# Reading a nanobody's interface with a PTS EIIB domain

The target is a PTS EIIB type-2 domain-containing protein, from a family involved in bacterial sugar uptake. Its site takes in a helical stretch from Ala14 to Lys22, loop residues around Ser11, the segment from Tyr56 to Gln59, and a largely hydrophobic patch from Pro77 to Met85.

Target sequence: MKQKLIVACGSGVATSQTIASKIASQFEDDGIDFVVEAVDYKSIQNELPSAGIYVYVAQPDEAVLAKADELGIKVFPGIPFLTGMGMAEVYQEIVTVINERG

Starting nanobody: EVQLVESGGRLVRTGGSLRLSCAASGFNINEFIYGWFRQAPGKEREVVAAIFPDDGGTWHADFVKGRFTISRDNAKNTVYLQMNSLKPEDTAVYYCAALELGPDRPYSVPMYWGQGTQVTVSS

In silico complex, binder last:
């Protein structure tokens, strides 16, 4: 699997950068070597082929979700990383996917 | 001074509809993500829906998808939650919250909370 997690938000990159930084910090604390990158949602179709994991913020278009599924990209919500509510659960699911895909 | 004031919570019957309002003051609408949250008795607070600045993209939790819709009126600086097909399990205090955007704030993005409005759904 490609060792990159992308975060994308339709309101520009500021929200995506916040979420990406929280995930990257936790990866560092847990010793996980996985690239975390915030991208602009306008570029999402071009960015998906390079990713193994996609963290969305605003609800993605159905075409984007279908493309992610076709490419075997695991998709997770980003809102828990902004609010702190349910963050540990989503983060653990992400780590499980990373560990299963080696 | 930043303030969020929720209104519209009341008792409704199962299957009913209700619209909650959140009036925001002291905010620049394009600098904040707005969200609706809820907390039922004995349960953890959970995110229900969010609306983002600029193009107004939205997100809804799976347990309300198709039933609740977040929206906003920029002229009134007000965020709404339209709640349809209400169920007893939707009974909770509903909170409006604003999350400040900042490209240089990866860990300390402040959240501002309203005081909440009670929604009760009777069977």
């Amino acid at each position: 699997m490609k060792q990159k997690l992308i975060v994308a938000c339709g309101s520009g990159v500021a929200t995506s950068q916040t979420i990406a930084s929280k995930i990257a910090s936790q990866f560092e604390d847990d010793g996980i070597d996985f690239v975390v990158e915030a991208v602009d949602y306008k570029s999402i179709q071009n960015e998906l082929p390079s990713a193994g994991i996609y963290v969305y913020v605003a609800q993605p278009d159905e075409a984007v979700l279908a493309k992610a599924d076709e490419l075997g990209i695991k998709v997770f919500p980003g809102i828990p990383f902004l609010t702190g509510m349910g963050m540990a659960e989503v983060y653990q699911e992400i780590v499980t996917v990373i560990n299963e895909r080696g | 001074e930043v303030q969020l004031v929720e209104s519209g919570g009341r008792l409704v019957r199962t299957g009913g509809s209700l619209r909650l309002s959140c009036a925001a003051s002291g905010f620049n609408i394009n600098e904040f993500i707005y969200g609706w949250f809820r907390q039922a008795p004995g349960k953890e607070r959970e995110v229900v829906a969010a609306i983002f600045p600029d193009d107004g993209g939205t997100w809804h939790a799976d347990f309300v998808k198709g039933r609740f819709t977040i929206s906003r009126d920029n002229a009134k600086n007000t965020v709404y939650l339209q709640m349809n097909s209400l169920k007893p399990e939707d009974t909770a205090v509903y909170y409006c919250a604003a999350l400040e955007l900042g490209p240089d704030r990866p860990y300390s993005v402040p959240m501002y909370w309203g005081q909440g409005t009670q929604v009760t759904v009777s069977s």

Every structure and verdict here comes from computed predictions, with no affinity measured. Numbering runs sequentially along each chain, without an antibody scheme. Each mutant is made from, and compared with, the best binder so far, which I call the incumbent.

## 1. Positions 50, 103, 105 and 106

I'd call the combination of alanine 50 to lysine, proline 103 to glutamate, arginine 105 to lysine and proline 106 to glutamate a heavy loser for predicted binding. In the starting binder, Ala50 in CDR2 grazes target Ile79. In CDR3, Pro106 rests on target Ser21, Arg105 brushes target Thr18, and Pro103 has no lasting contact.

The mutant cannot be placed reliably, so its contacts are unknown. A charge beside a hydrophobic side chain could be costly, as could losing loop-stiffening prolines, but these effects cannot be separated.

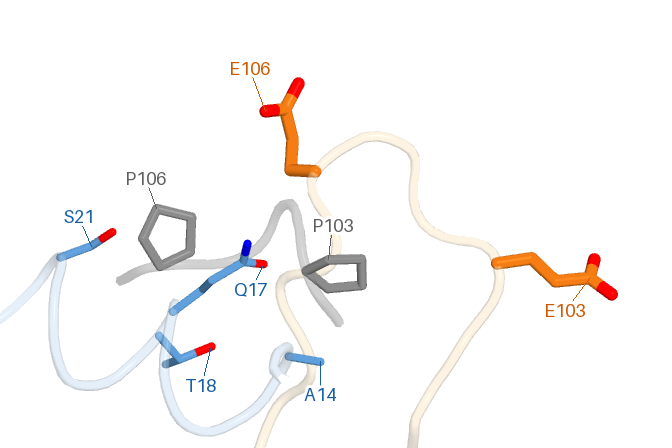
Proline 106 to glutamate and proline 103 to glutamate, overlaid on the earlier pose near target Ala14, Gln17, Thr18 and Ser21, with old side chains gray, new ones orange and target residues blue. Dashes in these pictures mark polar contacts in a single prediction; only those that persist from model to model count as bonds in the text.

## 2. Position 111

My comment on methionine 111 to leucine: it seems not to matter for predicted binding. The methionine only skims target Thr83, and leucine makes no consistent contact. Binder Val47 picks up target Met85 without an overall gain, so the start remains the incumbent.

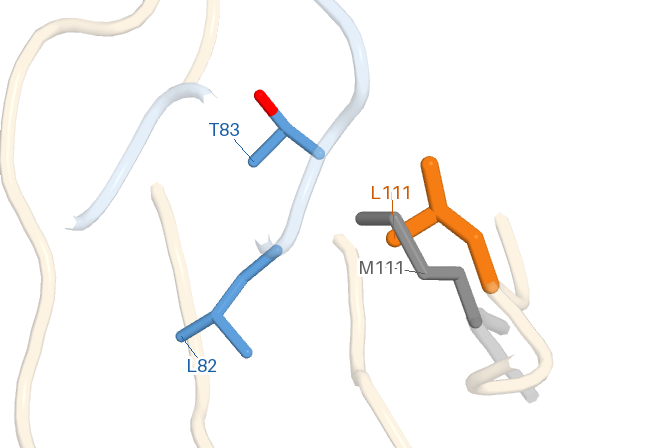
Methionine 111 to leucine, beside target Leu82 and Thr83.

## 3. Positions 53 and 108

Once proline 53 to alanine and serine 108 to threonine are introduced, the binder is predicted to be neither tighter nor weaker. Position 53 loses its backbone hydrogen bond to target Ser11, while position 108 has no stable contact either way. A new backbone hydrogen bond from binder Tyr107 to target Lys22 may compensate. Neither mutation is kept.

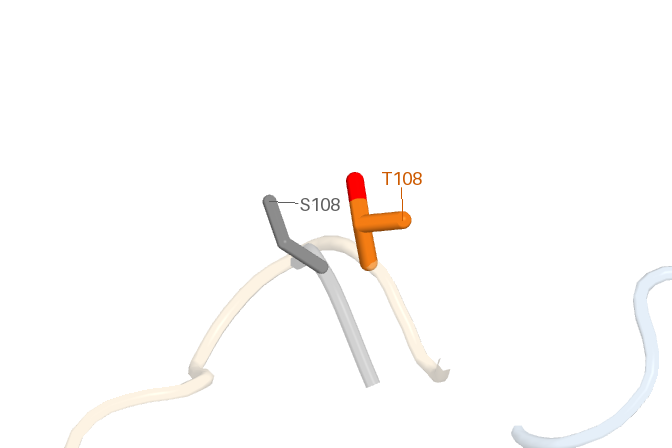
Serine 108 to threonine, with no target residue near enough to draw.

## 4. Positions 105 and 107

I'd call arginine 105 to serine with tyrosine 107 to tryptophan neutral for predicted binding. Binder Tyr107 lies against target Lys22 and Ser25 and hydrogen-bonds to the latter, whereas the larger tryptophan settles on target Met87. Position 105 shifts its glancing contact from target Thr18 to Lys22.

Binder Asp55 and Lys65 gain contacts with target Gly10 and Gln59 respectively, while binder Trp59 leaves target Tyr56. This looks like an even trade, and the incumbent stays.

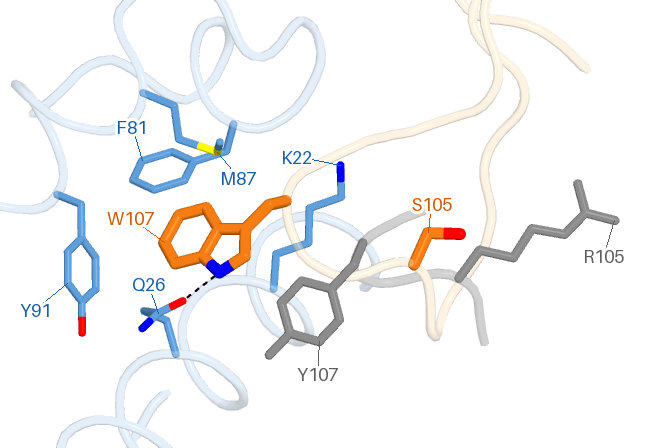
Tyrosine 107 to tryptophan and arginine 105 to serine, with the old binder overlaid on the new pose near target Lys22, Gln26, Phe81, Met87 and Tyr91.

## 5. Position 52

My note on phenylalanine 52 to asparagine: it seems to hurt predicted binding. The CDR2 ring sits against target Val57, Ala58 and Ile79, and the mutant yields no trustworthy pose. I infer that a small polar amide is a poor partner for these nonpolar side chains, since it would give up water with few hydrogen bonds in return. The mutation is dropped.

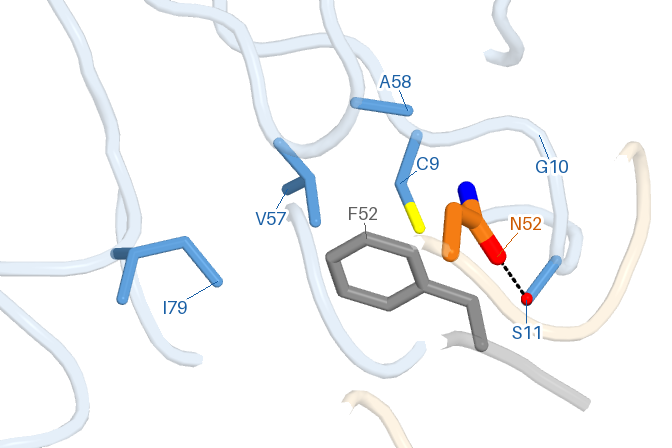
Phenylalanine 52 to asparagine, among target Cys9, Gly10, Ser11, Val57, Ala58 and Ile79.

## 6. Position 101

With leucine 101 to glutamate in place, the binder's expected affinity is about the same. Leucine leans on target Thr15. Glutamate keeps that packing and adds hydrogen bonds to the threonine, including its backbone, while binder Trp59 gains target Pro77. The cost of stripping water from a carboxylate may cancel the new bonds. Leucine stays.

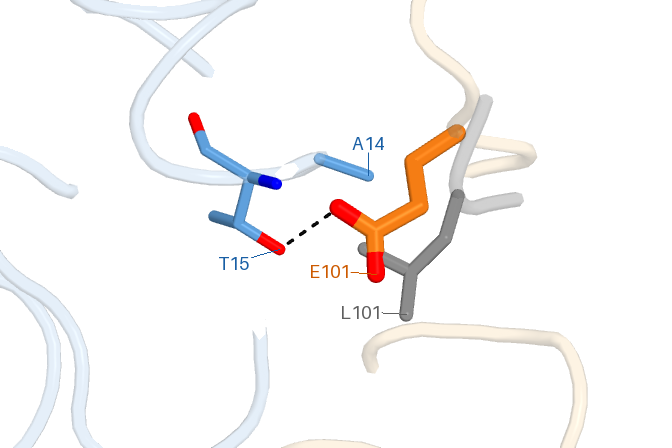
Leucine 101 to glutamate, next to target Ala14 and Thr15.

## 7. Positions 52 and 107

I'd call phenylalanine 52 to methionine with tyrosine 107 to histidine a big winner for predicted binding. Methionine keeps target Val57 but gives up Ala58 and Ile79. Histidine only grazes target Lys22 and Ser25, losing the tyrosine's hydrogen bond. Meanwhile binder Ala50 replaces binder Val47 against target Ile79, and binder Trp59 reaches target Pro77.

The thinner contacts at the mutated positions don't explain the gain. Flexible methionine may let its neighbors settle better, but neither mutation can be credited alone. Both enter the new incumbent.

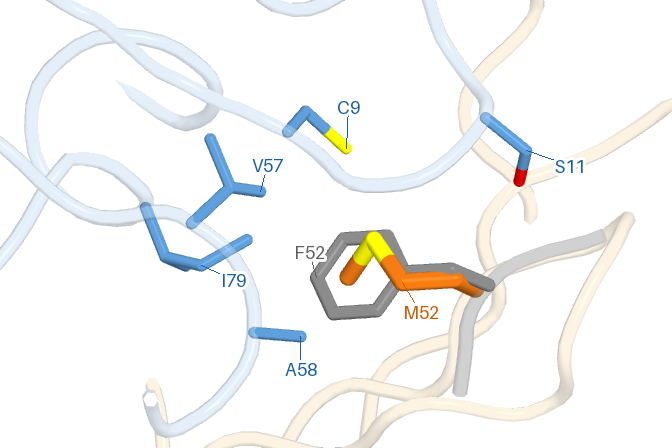
Phenylalanine 52 to methionine, among target Cys9, Ser11, Val57, Ala58 and Ile79.

## 8. Positions 58 and 108

My comment on threonine 58 to histidine with serine 108 to threonine: the pair seems to make no real difference to modelled binding. Position 58 hydrogen-bonds to target Gln59 backbone to backbone in both designs, which probably explains the tolerance. Position 108 loses a faint touch on target Lys22, and binder Asp54 comes off target Ser11. The incumbent is unchanged.

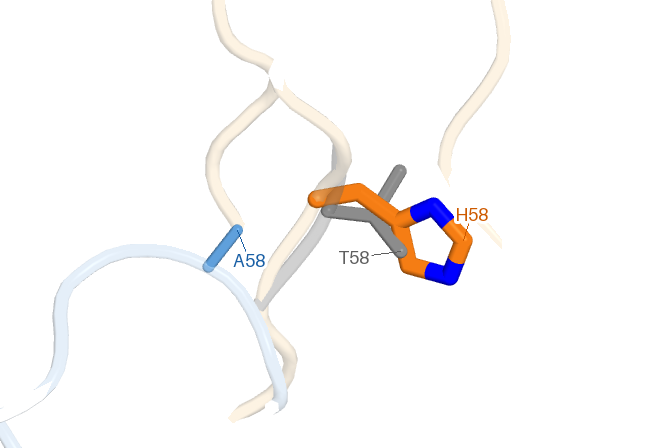
Threonine 58 to histidine, beside target Ala58.

## 9. Positions 55, 102, 103 and 111

Once aspartate 55 to glutamate, glycine 102 to arginine, proline 103 to lysine and methionine 111 to phenylalanine are introduced, the binder is predicted to be tighter. Phenylalanine sits against target Thr83, which methionine only skims, and binder His107 gains a hydrogen bond to target Ser21.

The other new side chains make no lasting contact. Position 55 loses light touches on target Gly10 and Ser11, as does position 102 on target Ala14 and Thr18. The broad aromatic ring is a tempting explanation, but it is never tested alone. All four mutations carry forward.

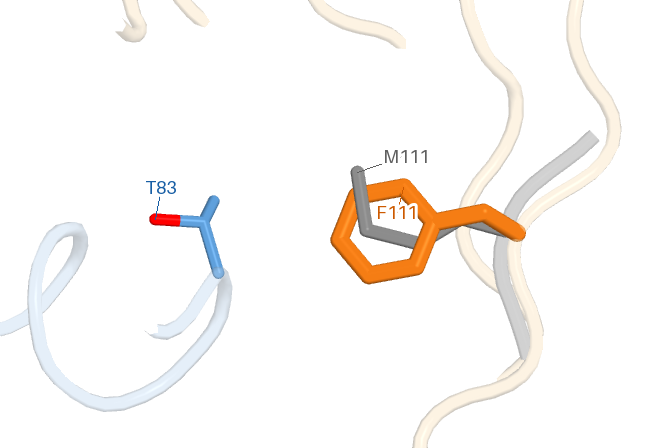
Methionine 111 to phenylalanine, beside target Thr83.

## 10. Position 110

I'd call proline 110 to lysine a winner for predicted binding. Neither residue holds a contact with the target, but the backbone of binder Pro106 gains a hydrogen bond to target Thr18. Proline restricts backbone geometry, so replacing it may let CDR3 sit more comfortably along the helix. This mutant becomes the incumbent.

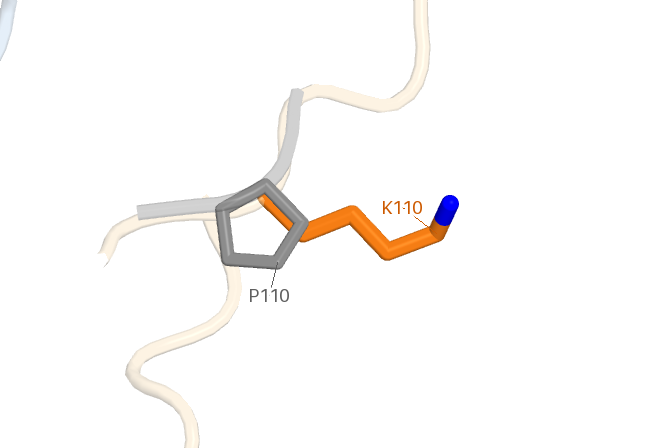
Proline 110 to lysine, with no target residue within drawing distance.

## 11. Positions 101 and 102

My note on leucine 101 to isoleucine with arginine 102 to leucine: they seem not to matter for computed binding. Either isomer at 101 covers target Ala14 and Thr15, and position 102 stays unengaged. Binder His107 gains packing on target Thr18, while the backbone hydrogen bonds from binder Pro106 to target Thr18 and from His107 to target Lys22 disappear. Neither mutation is kept.

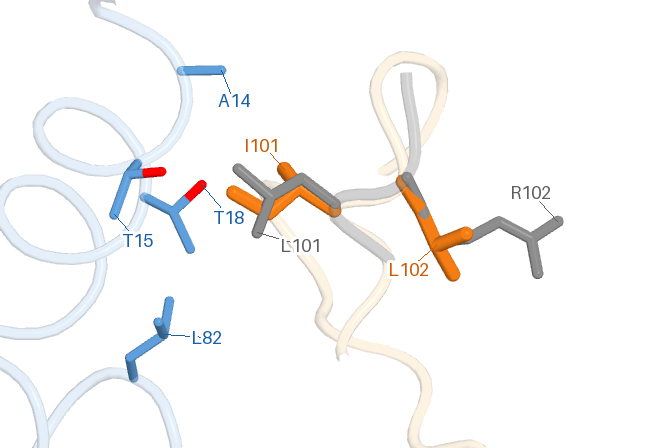
Leucine 101 to isoleucine and arginine 102 to leucine, near target Ala14, Thr15, Thr18 and Leu82.

## 12. Positions 52, 58, 106 and 109

With methionine 52 to isoleucine, threonine 58 to aspartate, proline 106 to alanine and valine 109 to leucine, the binder is predicted to become weaker. Positions 52, 58 and 109 keep their respective target partners, Val57, Gln59 and Leu82, but position 106 loses its backbone bond to target Thr18.

Binder Pro53 also stops packing against target Ser11, and binder His107 loses its bond to target Lys22. New hydrogen bonds and packing between binder His60 and target Gln59 apparently fall short of compensating. No single culprit is isolated, and the incumbent stands.

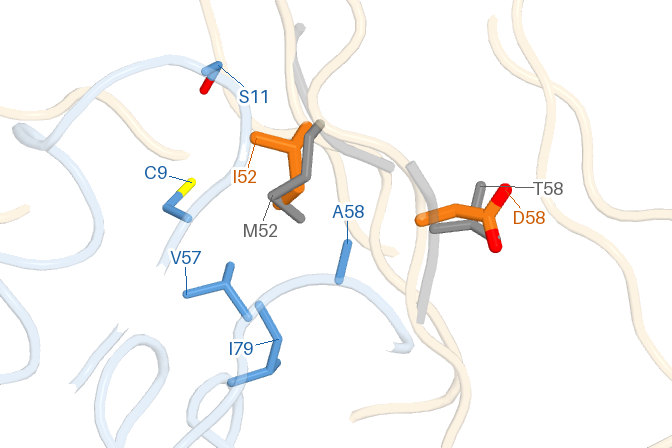
Methionine 52 to isoleucine and threonine 58 to aspartate, near target Cys9, Ser11, Val57, Ala58 and Ile79.

## 13. Positions 99 and 107

I'd call leucine 99 to histidine with histidine 107 to aspartate a heavy loser for predicted binding. Binder Leu99 makes a hydrophobic contact with target Leu82, whereas histidine merely brushes target Thr83. At 107, packing on target Ser21 and a backbone bond to target Lys22 fade to glancing touches. CDR3 appears to loosen on both helical surfaces, though either mutation could dominate. Both are dropped.

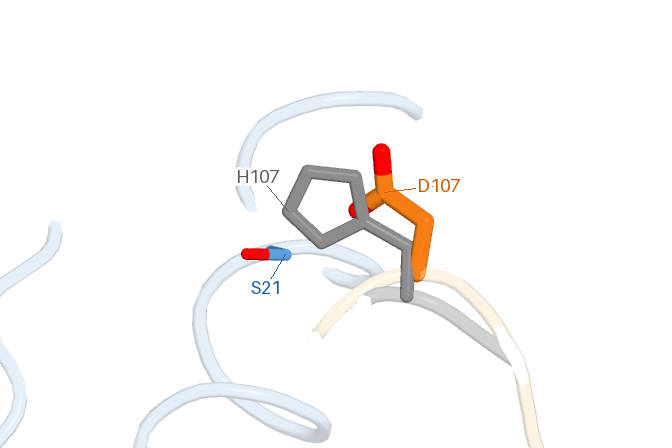
Histidine 107 to aspartate, beside target Ser21.

## 14. Positions 33 and 111

My comment on isoleucine 33 to tyrosine with phenylalanine 111 to asparagine: the pair seems to hurt predicted binding badly. In CDR1, tyrosine keeps isoleucine's packing on target Thr15, adds a hydrogen bond to it and reaches target Leu82. Asparagine, however, hardly meets target Thr83, where the phenylalanine rests.

Binder Val47, Pro53 and His107 also lose interactions with target Ile79, Ser11 and Lys22 respectively. Crowding at 33, lost packing at 111, or both could be responsible. The incumbent stays.

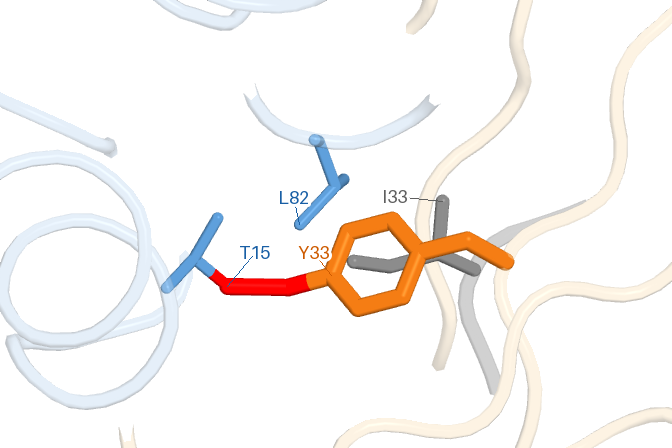
Isoleucine 33 to tyrosine, near target Thr15 and Leu82.

## 15. Position 50

Once alanine 50 to phenylalanine is introduced, the binder is expected to be far weaker. Alanine fits against target Ile79, and the ring extends to target Thr83 as well. But binder Val47, Trp59 and Leu99 lose target Ile79, Pro77 and Leu82 respectively, even as binder Leu101 gains target Thr18. I suspect the ring wedges apart a closely fitted hydrophobic patch. Alanine stays.

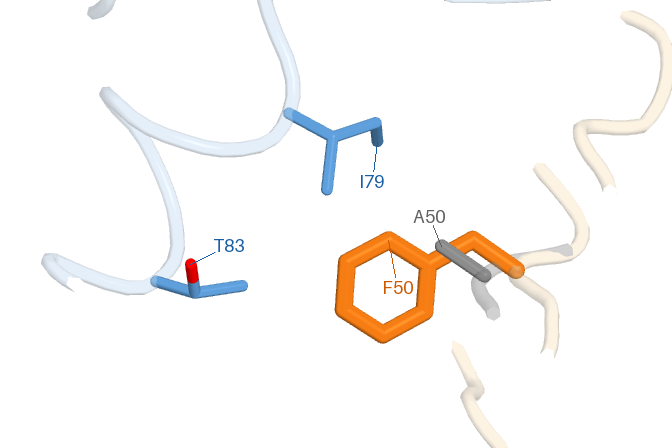
Alanine 50 to phenylalanine, beside target Ile79 and Thr83.

## 16. Position 101

I'd call leucine 101 to isoleucine, on its own, neutral for predicted binding. Isoleucine retains target Ala14 and Thr15 and adds Leu82, while binder His107 loses its backbone bond to target Lys22. Together with mutants 6 and 11, this suggests a tolerant position. The incumbent keeps leucine.

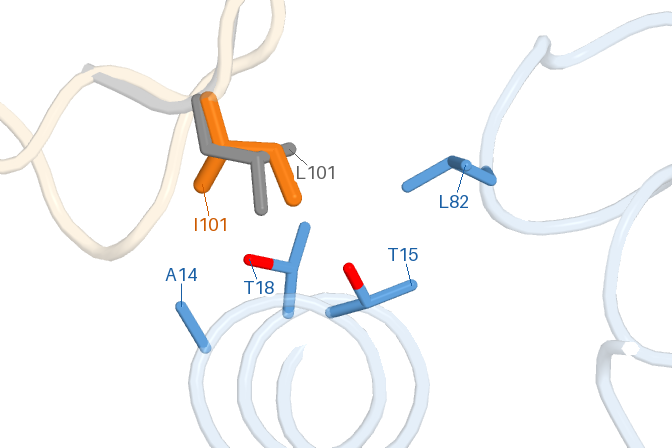
Leucine 101 to isoleucine, near target Ala14, Thr15, Thr18 and Leu82.

## The best design and what the target wants

Mutant 10 is the best overall, with predicted binding far better than the start. It combines Met52 and His107 from mutant 7, Glu55, Arg102, Lys103 and Phe111 from mutant 9, and its own Lys110.

Final nanobody: EVQLVESGGRLVRTGGSLRLSCAASGFNINEFIYGWFRQAPGKEREVVAAIMPDEGGTWHADFVKGRFTISRDNAKNTVYLQMNSLKPEDTAVYYCAALELRKDRPHSVKFYWGQGTQVTVSS

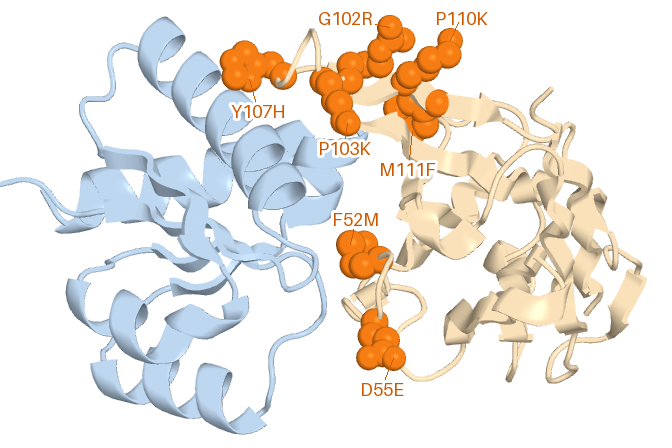
The whole final complex, with the target pale blue, the binder pale orange and side chains that differ from the start as orange spheres.

The predictions favor a closely fitted nonpolar face over the target's Pro77 to Met85 patch. Binder Val47, Ala50 and Trp59 cover target Ile79, and binder Leu99 and Val109 meet target Leu82. Binder Phe111 and the framework residues Phe37, Arg45 and Trp113 together cover target Thr83 and Met85. Position 50 does best small, and the preferred designs have methionine at 52 against target Val57 and phenylalanine at 111, although both arrive with other mutations.

Along the target's Ala14 to Lys22 helix, the favored binder uses Ile33, Leu101 and His107 for packing, with lysine preferred to proline at 110, probably for an indirect reason. Backbone hydrogen bonds from binder positions 53, 58, 106 and 107 reach target Ser11, Gln59, Thr18 and Lys22 respectively. Binder positions 101 and 108 tolerate the substitutions tried.

The predictions argue most directly against a bulky ring at binder position 50 and a small polar residue at 52. Combined mutations also cast doubt on histidine at 99, aspartate at 107, tyrosine at 33 and asparagine at 111. An extra contact is no guarantee of a predicted gain, so check what each mutation costs its neighbors.